# Changing a helical minibinder against Csm2

The surface covered by this binder was a mostly helical face of Csm2, a CRISPR system Cms protein from a Bacillota bacterium. It combined a patch of aromatic and aliphatic side chains with acidic stretches and several arginines. The binder, 63 residues long, laid two helices across it. All structures and binding effects here were computed, not measured.

Target sequence: MSELYALLKDRVPLEKAMVYAVIKKVNEKDVNNNRTNNISKAINGKCEELGLEELKQEIFQRVTGLQSRFWRDRNDLSKEVDQELIKENIIKGIVSGPHLQEMKTDTLIRWAQILALILVAEELKTTQIRKFLSGVRGVEAKVKRNAPEDFSRQDVAFLKVHLAYAKARQQASVKPLMEVMTAVIDRIREEGKEGLEDFKVFVRFVEAVVAYHRFYGGED

Starting binder: MKTKEEKKESLLKQLFEDIAMLYKRFLKKASKANGGNPEKAIKKFFSTLADLIEFFGRLLKSI

Each trial made two changes to the best binder so far, called the parent sequence, and was compared with it.

## Trial 1: K44Y+S62A

Binder K44 hydrogen-bonded to the backbone of target G218, while S62 had no stable contact. Engineered into the parent sequence, K44Y+S62A loosened predicted binding.

Y44 bonded to the backbone of target F215 instead, and A62 grazed R204. A rigid ring may have suited the target's loop less than a flexible lysine, though S62A could have contributed. Neither change was kept.

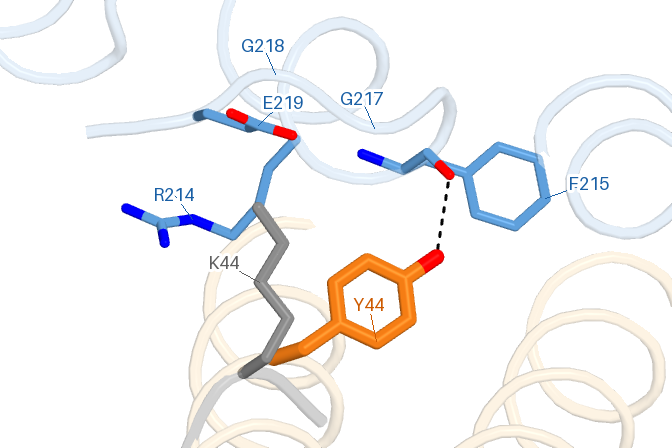
K44Y near target R214, F215 and G218, with the old side chain gray, the new one orange and target residues blue. Dashes in these pictures mark polar contacts in a single prediction; a bond that most other predictions lack is treated as absent in the text.

## Trial 2: K29T+F55P

Binder K29 only brushed target E49, whereas F55, in the second helix, rested against I109, E207 and A208. With K29T+F55P, the model suggested, the binder might well bind far less avidly.

T29 had no lasting contact and P55 retained only E207. Binder S10 gained a hydrogen bond to target D106, but K44, S47 and D51 all lost contacts. Proline lacks a backbone NH, so it probably distorted the helix as well as removing the ring. The parent sequence stayed.

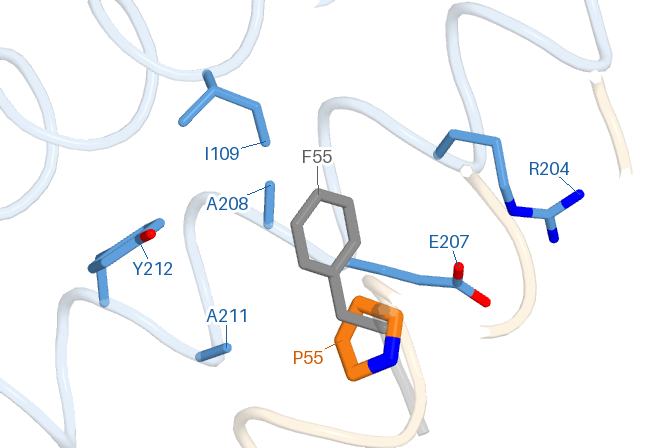
F55P beside target I109, E207 and A208.

## Trial 3: L11N+L59F

Binder L11 lightly touched target T105 and I109, and L59 leaned on T105. The L11N+L59F variant was expected to show much weaker binding than the parent sequence.

It could not be placed reliably on the target, so there were no contacts to interpret. A polar asparagine might have disrupted a greasy corner, or phenylalanine might have crowded it. Both were dropped.

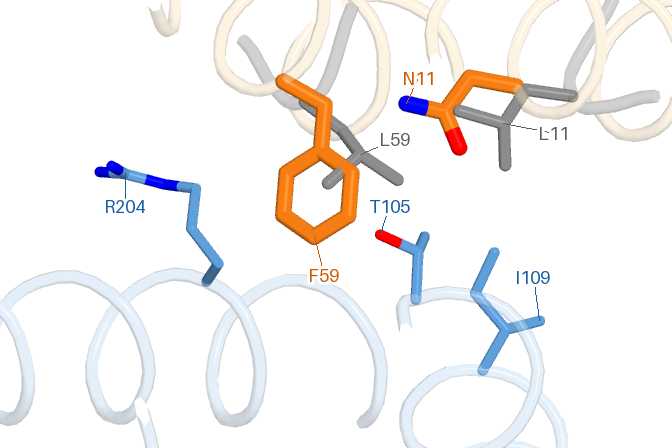
L11N and L59F around target T105, I109 and R204.

## Trial 4: L22M+F55L

Binder L22 sat against target F215, and F55 against I109, E207 and A208. The short version for L22M+F55L: likely no change in predicted binding.

M22 still met F215, and L55 held E207 and A208 while losing I109. Both positions stayed hydrophobic, which apparently sufficed even without a ring at 55. The parent sequence was retained.

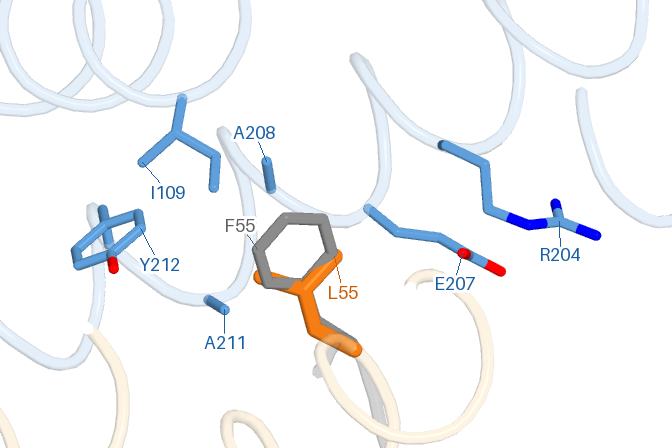
F55L among target I109, E207 and A208.

## Trial 5: K2Y+R58I

Binder K2 formed a salt bridge with target D106. R58 bridged to E140 and E207, although it also lay near the positive R137 and R204. Adding K2Y+R58I was predicted to make binding much weaker.

Y2 merely skimmed D106, and I58 settled against R204. Elsewhere, binder L22 lost target F215 and E54 lost its bridge to R137. Removing salt bridges at separate sites plausibly hurt, but the cost could not be divided between the changes. Neither went forward.

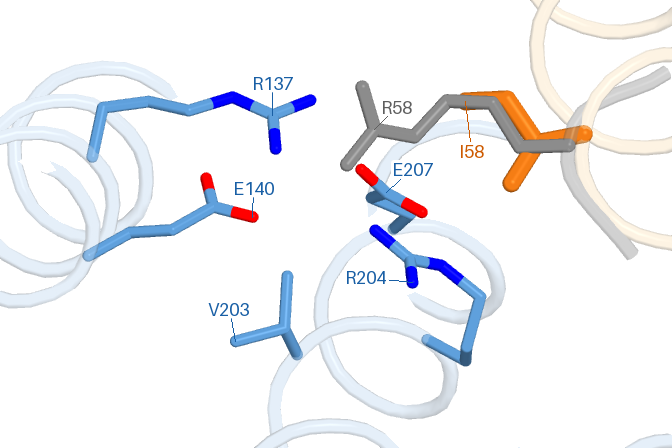
R58I facing target R137, E140, R204 and E207.

## Trial 6: R25A+K44H

Binder R25 lay against target E49 and F215, hydrogen-bonded to both backbones and salt-bridged to E49. K44 bonded to the G218 backbone. Honestly, the R25A+K44H mutant looked like a wash in the prediction.

A25 kept only a faint touch on E49, while H44 rested on target R214 and bonded to its backbone. The histidine may have offset the lost arginine, or R25 mattered less than its contacts implied. The parent sequence stood.

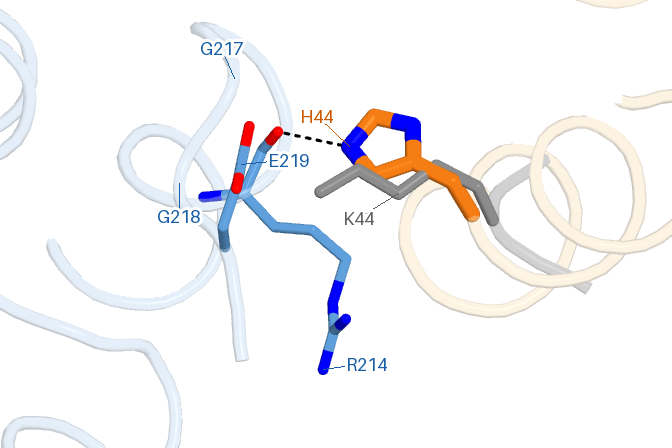
K44H next to target R214, G217 and G218.

## Trial 7: L52M+R58G

Binder L52 contacted target F215, and R58 had its bridges to E140 and E207. Built into the parent sequence, L52M+R58G roughly preserved predicted binding.

M52 shifted to target Y212, and G58 hardly reached R204. Binder F55 picked up R204, while M21 lost L50. R58 therefore seemed dispensable here, perhaps because nearby positive charges offset its salt bridges. That suggested trial 5 suffered from K2Y or from isoleucine itself, more than from losing arginine. Neither change was adopted.

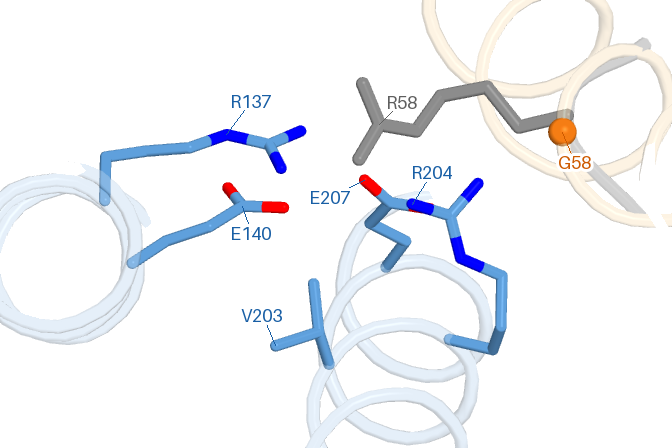
R58G opposite target R137, E140, R204 and E207.

## Trial 8: T48D+F55Q

Binder T48 nestled against target R214 and F215, and F55 covered I109, E207 and A208. With T48D+F55Q, the modelled binder might well hold the target far less tightly.

No trustworthy binding arrangement emerged. Burying a carboxylate against F215 or an amide against A208 would shed water with little in return, so either change could have been responsible. Both were discarded.

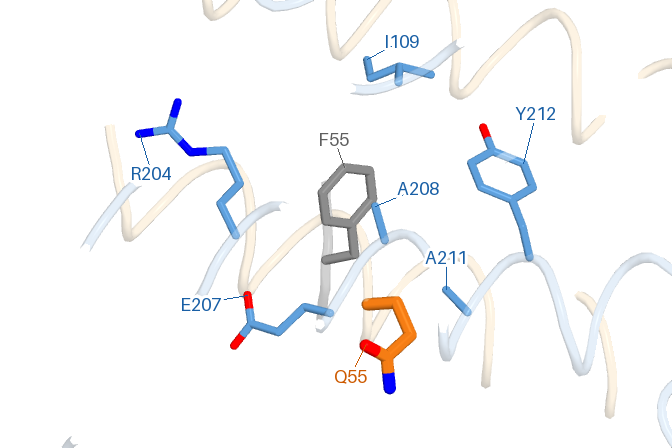
F55Q with target I109, E207 and A208.

## Trial 9: R25A+L60I

Binder R25 engaged target E49 and F215, while L60 had no consistent target contact. The R25A+L60I variant was computed to bind more weakly than the parent sequence.

Neither new residue held on to the target. Unlike in trial 6, no new contact made up for the arginine, which hinted that R25 was useful. Still, a β-branched isoleucine could also have unsettled the binder's helix. The pair was left behind.

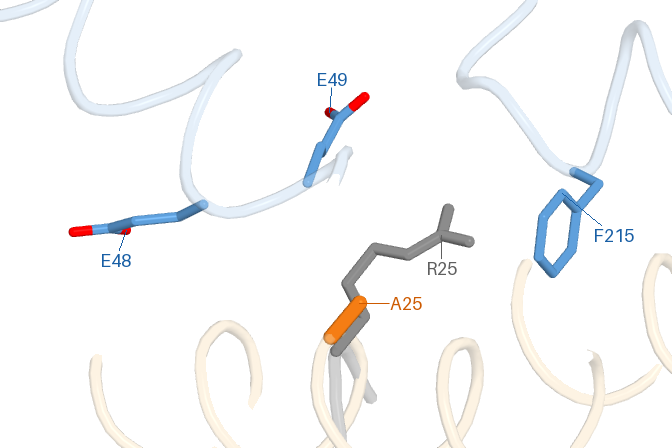
R25A near target E48, E49 and F215.

## Trial 10: Q14R+P38K

Binder Q14 made glancing contact with target Q113 and Y212, and P38 made no steady contact. The short version for Q14R+P38K: likely better binding, as predicted.

R14 formed a salt bridge with target D106 and lay along I109, despite the nearby positive R110. Binder R25 lost its bridge to E49. Arginine's long stem and charged tip probably suited this mixed site, although K38, still off the target, might have helped through the binder's fold. Both changes entered the parent sequence.

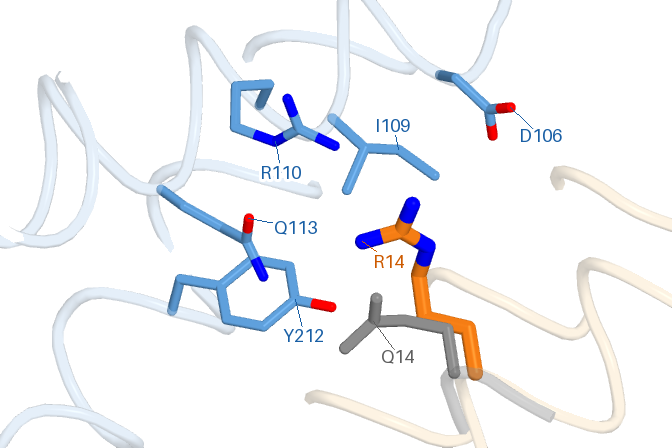
Q14R alongside target D106, I109, R110 and Q113.

## Trial 11: E54Q+F55E

Binder E54 bridged to target R137, and F55 now rested on E207 and A208. Adding E54Q+F55E was expected to make binding far weaker.

The model found no dependable placement. Glutamate at 55 would have put negative charge beside target E207 and removed a hydrophobic contact, while glutamine at 54 gave up the charge pairing. The parent sequence was unchanged.

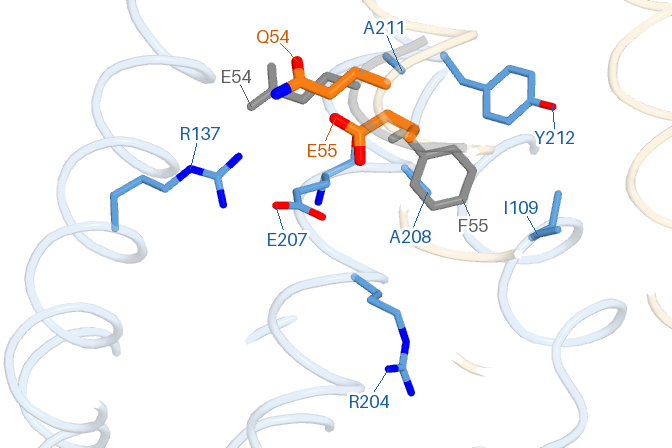
E54Q and F55E by target R137, E207 and A208.

## Trial 12: R25A+K28E

Binder R25 still bonded to the backbones of target E49 and F215, while K28 only skirted E48 and E53. Honestly, the R25A+K28E mutant looked like a step backward for predicted binding.

A25 scarcely met E49, and E28 sat near the like-charged target E48. Removing positive charges and adding a negative one probably suited this acidic stretch poorly. Neither change was carried on.

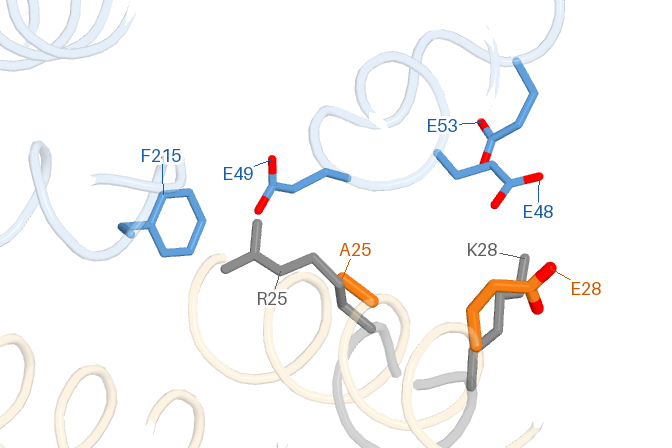
R25A and K28E across from target E48, E49, E53 and F215.

## Trial 13: E54W+F55I

Binder E54 paired with target R137, and F55 lay on E207 and A208. Introduced into the parent sequence, E54W+F55I loosened modelled binding.

W54 hydrogen-bonded to target E207 without holding R137, and I55 contacted R204, E207 and A208. Binder R14 and K28 gained contacts, while R58 stopped resting on E207. These shifts did not clearly explain the decline, though tryptophan's bulk or isoleucine's branching might have fitted awkwardly. Both were set aside.

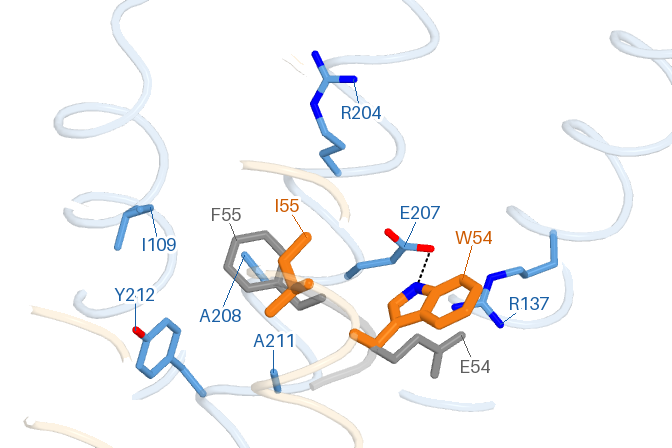
E54W and F55I near target R137, R204, E207 and A208.

## Trial 14: D18A+S47E

Binder D18 hydrogen-bonded to target Y212 and lay against both Y212 and F215, while S47 touched R214. With D18A+S47E, the computed binder might well grip the target less avidly.

A18 kept only F215, and binder L52 lost its own F215 contact. E47 added a salt bridge to target R214, which apparently could not repay the losses at the aromatic patch. The parent sequence remained.

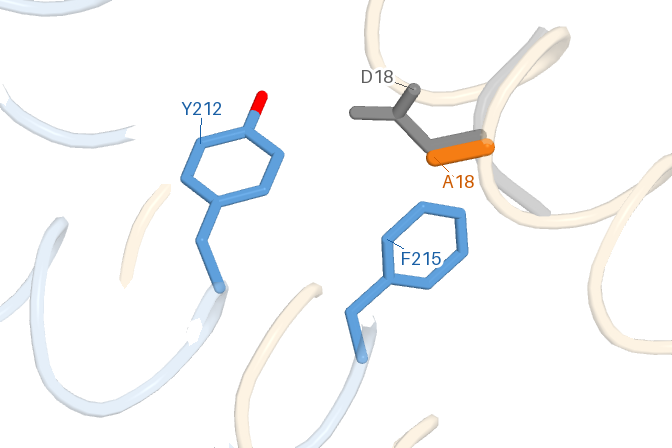
D18A in front of target Y212 and F215.

## Trial 15: E54F+F56Y

Binder E54 had its salt bridge to target R137, and F56 just grazed Y212. The E54F+F56Y variant was predicted to show stronger binding than the parent sequence.

F54 lay against target R137 and E207, and Y56 hydrogen-bonded to Y212. Binder L11 gained T105 and L52 gained Y212, while R58 no longer leaned on E207. A phenyl ring can cover the stems of charged side chains, and the added hydroxyl supplied a polar link, so either could have helped. Both were kept.

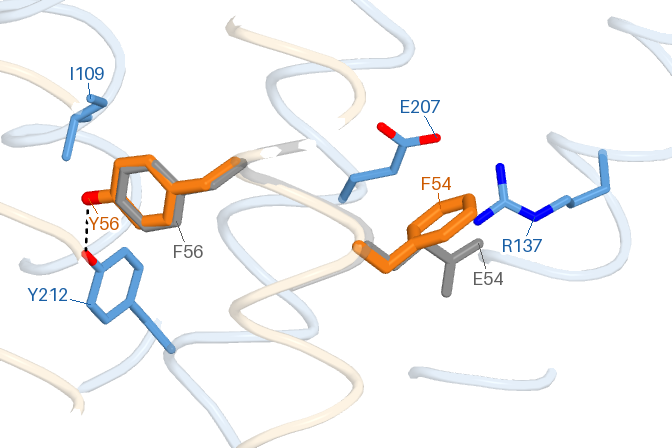
E54F and F56Y with target R137, E207 and Y212.

## The resulting binder

The best design was Q14R+P38K+E54F+F56Y, which had a confidently modelled interface and was predicted to bind better than the start.

Final binder: MKTKEEKKESLLKRLFEDIAMLYKRFLKKASKANGGNKEKAIKKFFSTLADLIFFYGRLLKSI

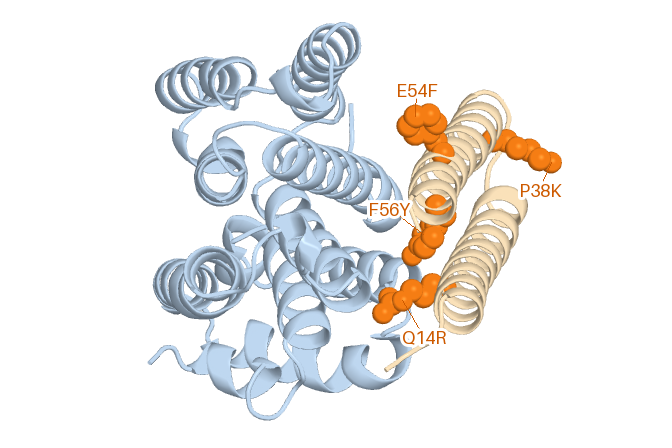
The whole final complex, with the target pale blue, the binder pale orange and the changed side chains as orange spheres.

## What this target wants

The predictions favored covering target Y212 and F215, using hydrophobic binder residues at 21, 22 and 52, threonine at 48, and hydrogen-bonding D18 and Y56. Position 55, over target E207 and A208, did best with phenylalanine or leucine. Phenylalanine at 54 suited R137 and E207, and leucines at 11 and 59 covered T105.

Around that core, the models favored positive binder residues at 2 and 14 for target D106, and at 25 and 28 for E48, E49 and E53. Binder D51 paired with R130 and R214 but was never varied, while R58 appeared replaceable by glycine.

The predictions argued against proline or polar residues at 55, acid at 28 or 48, trimming D18, and disturbing both leucines near target T105. Because changes always came in pairs, each single-position preference remained an inference.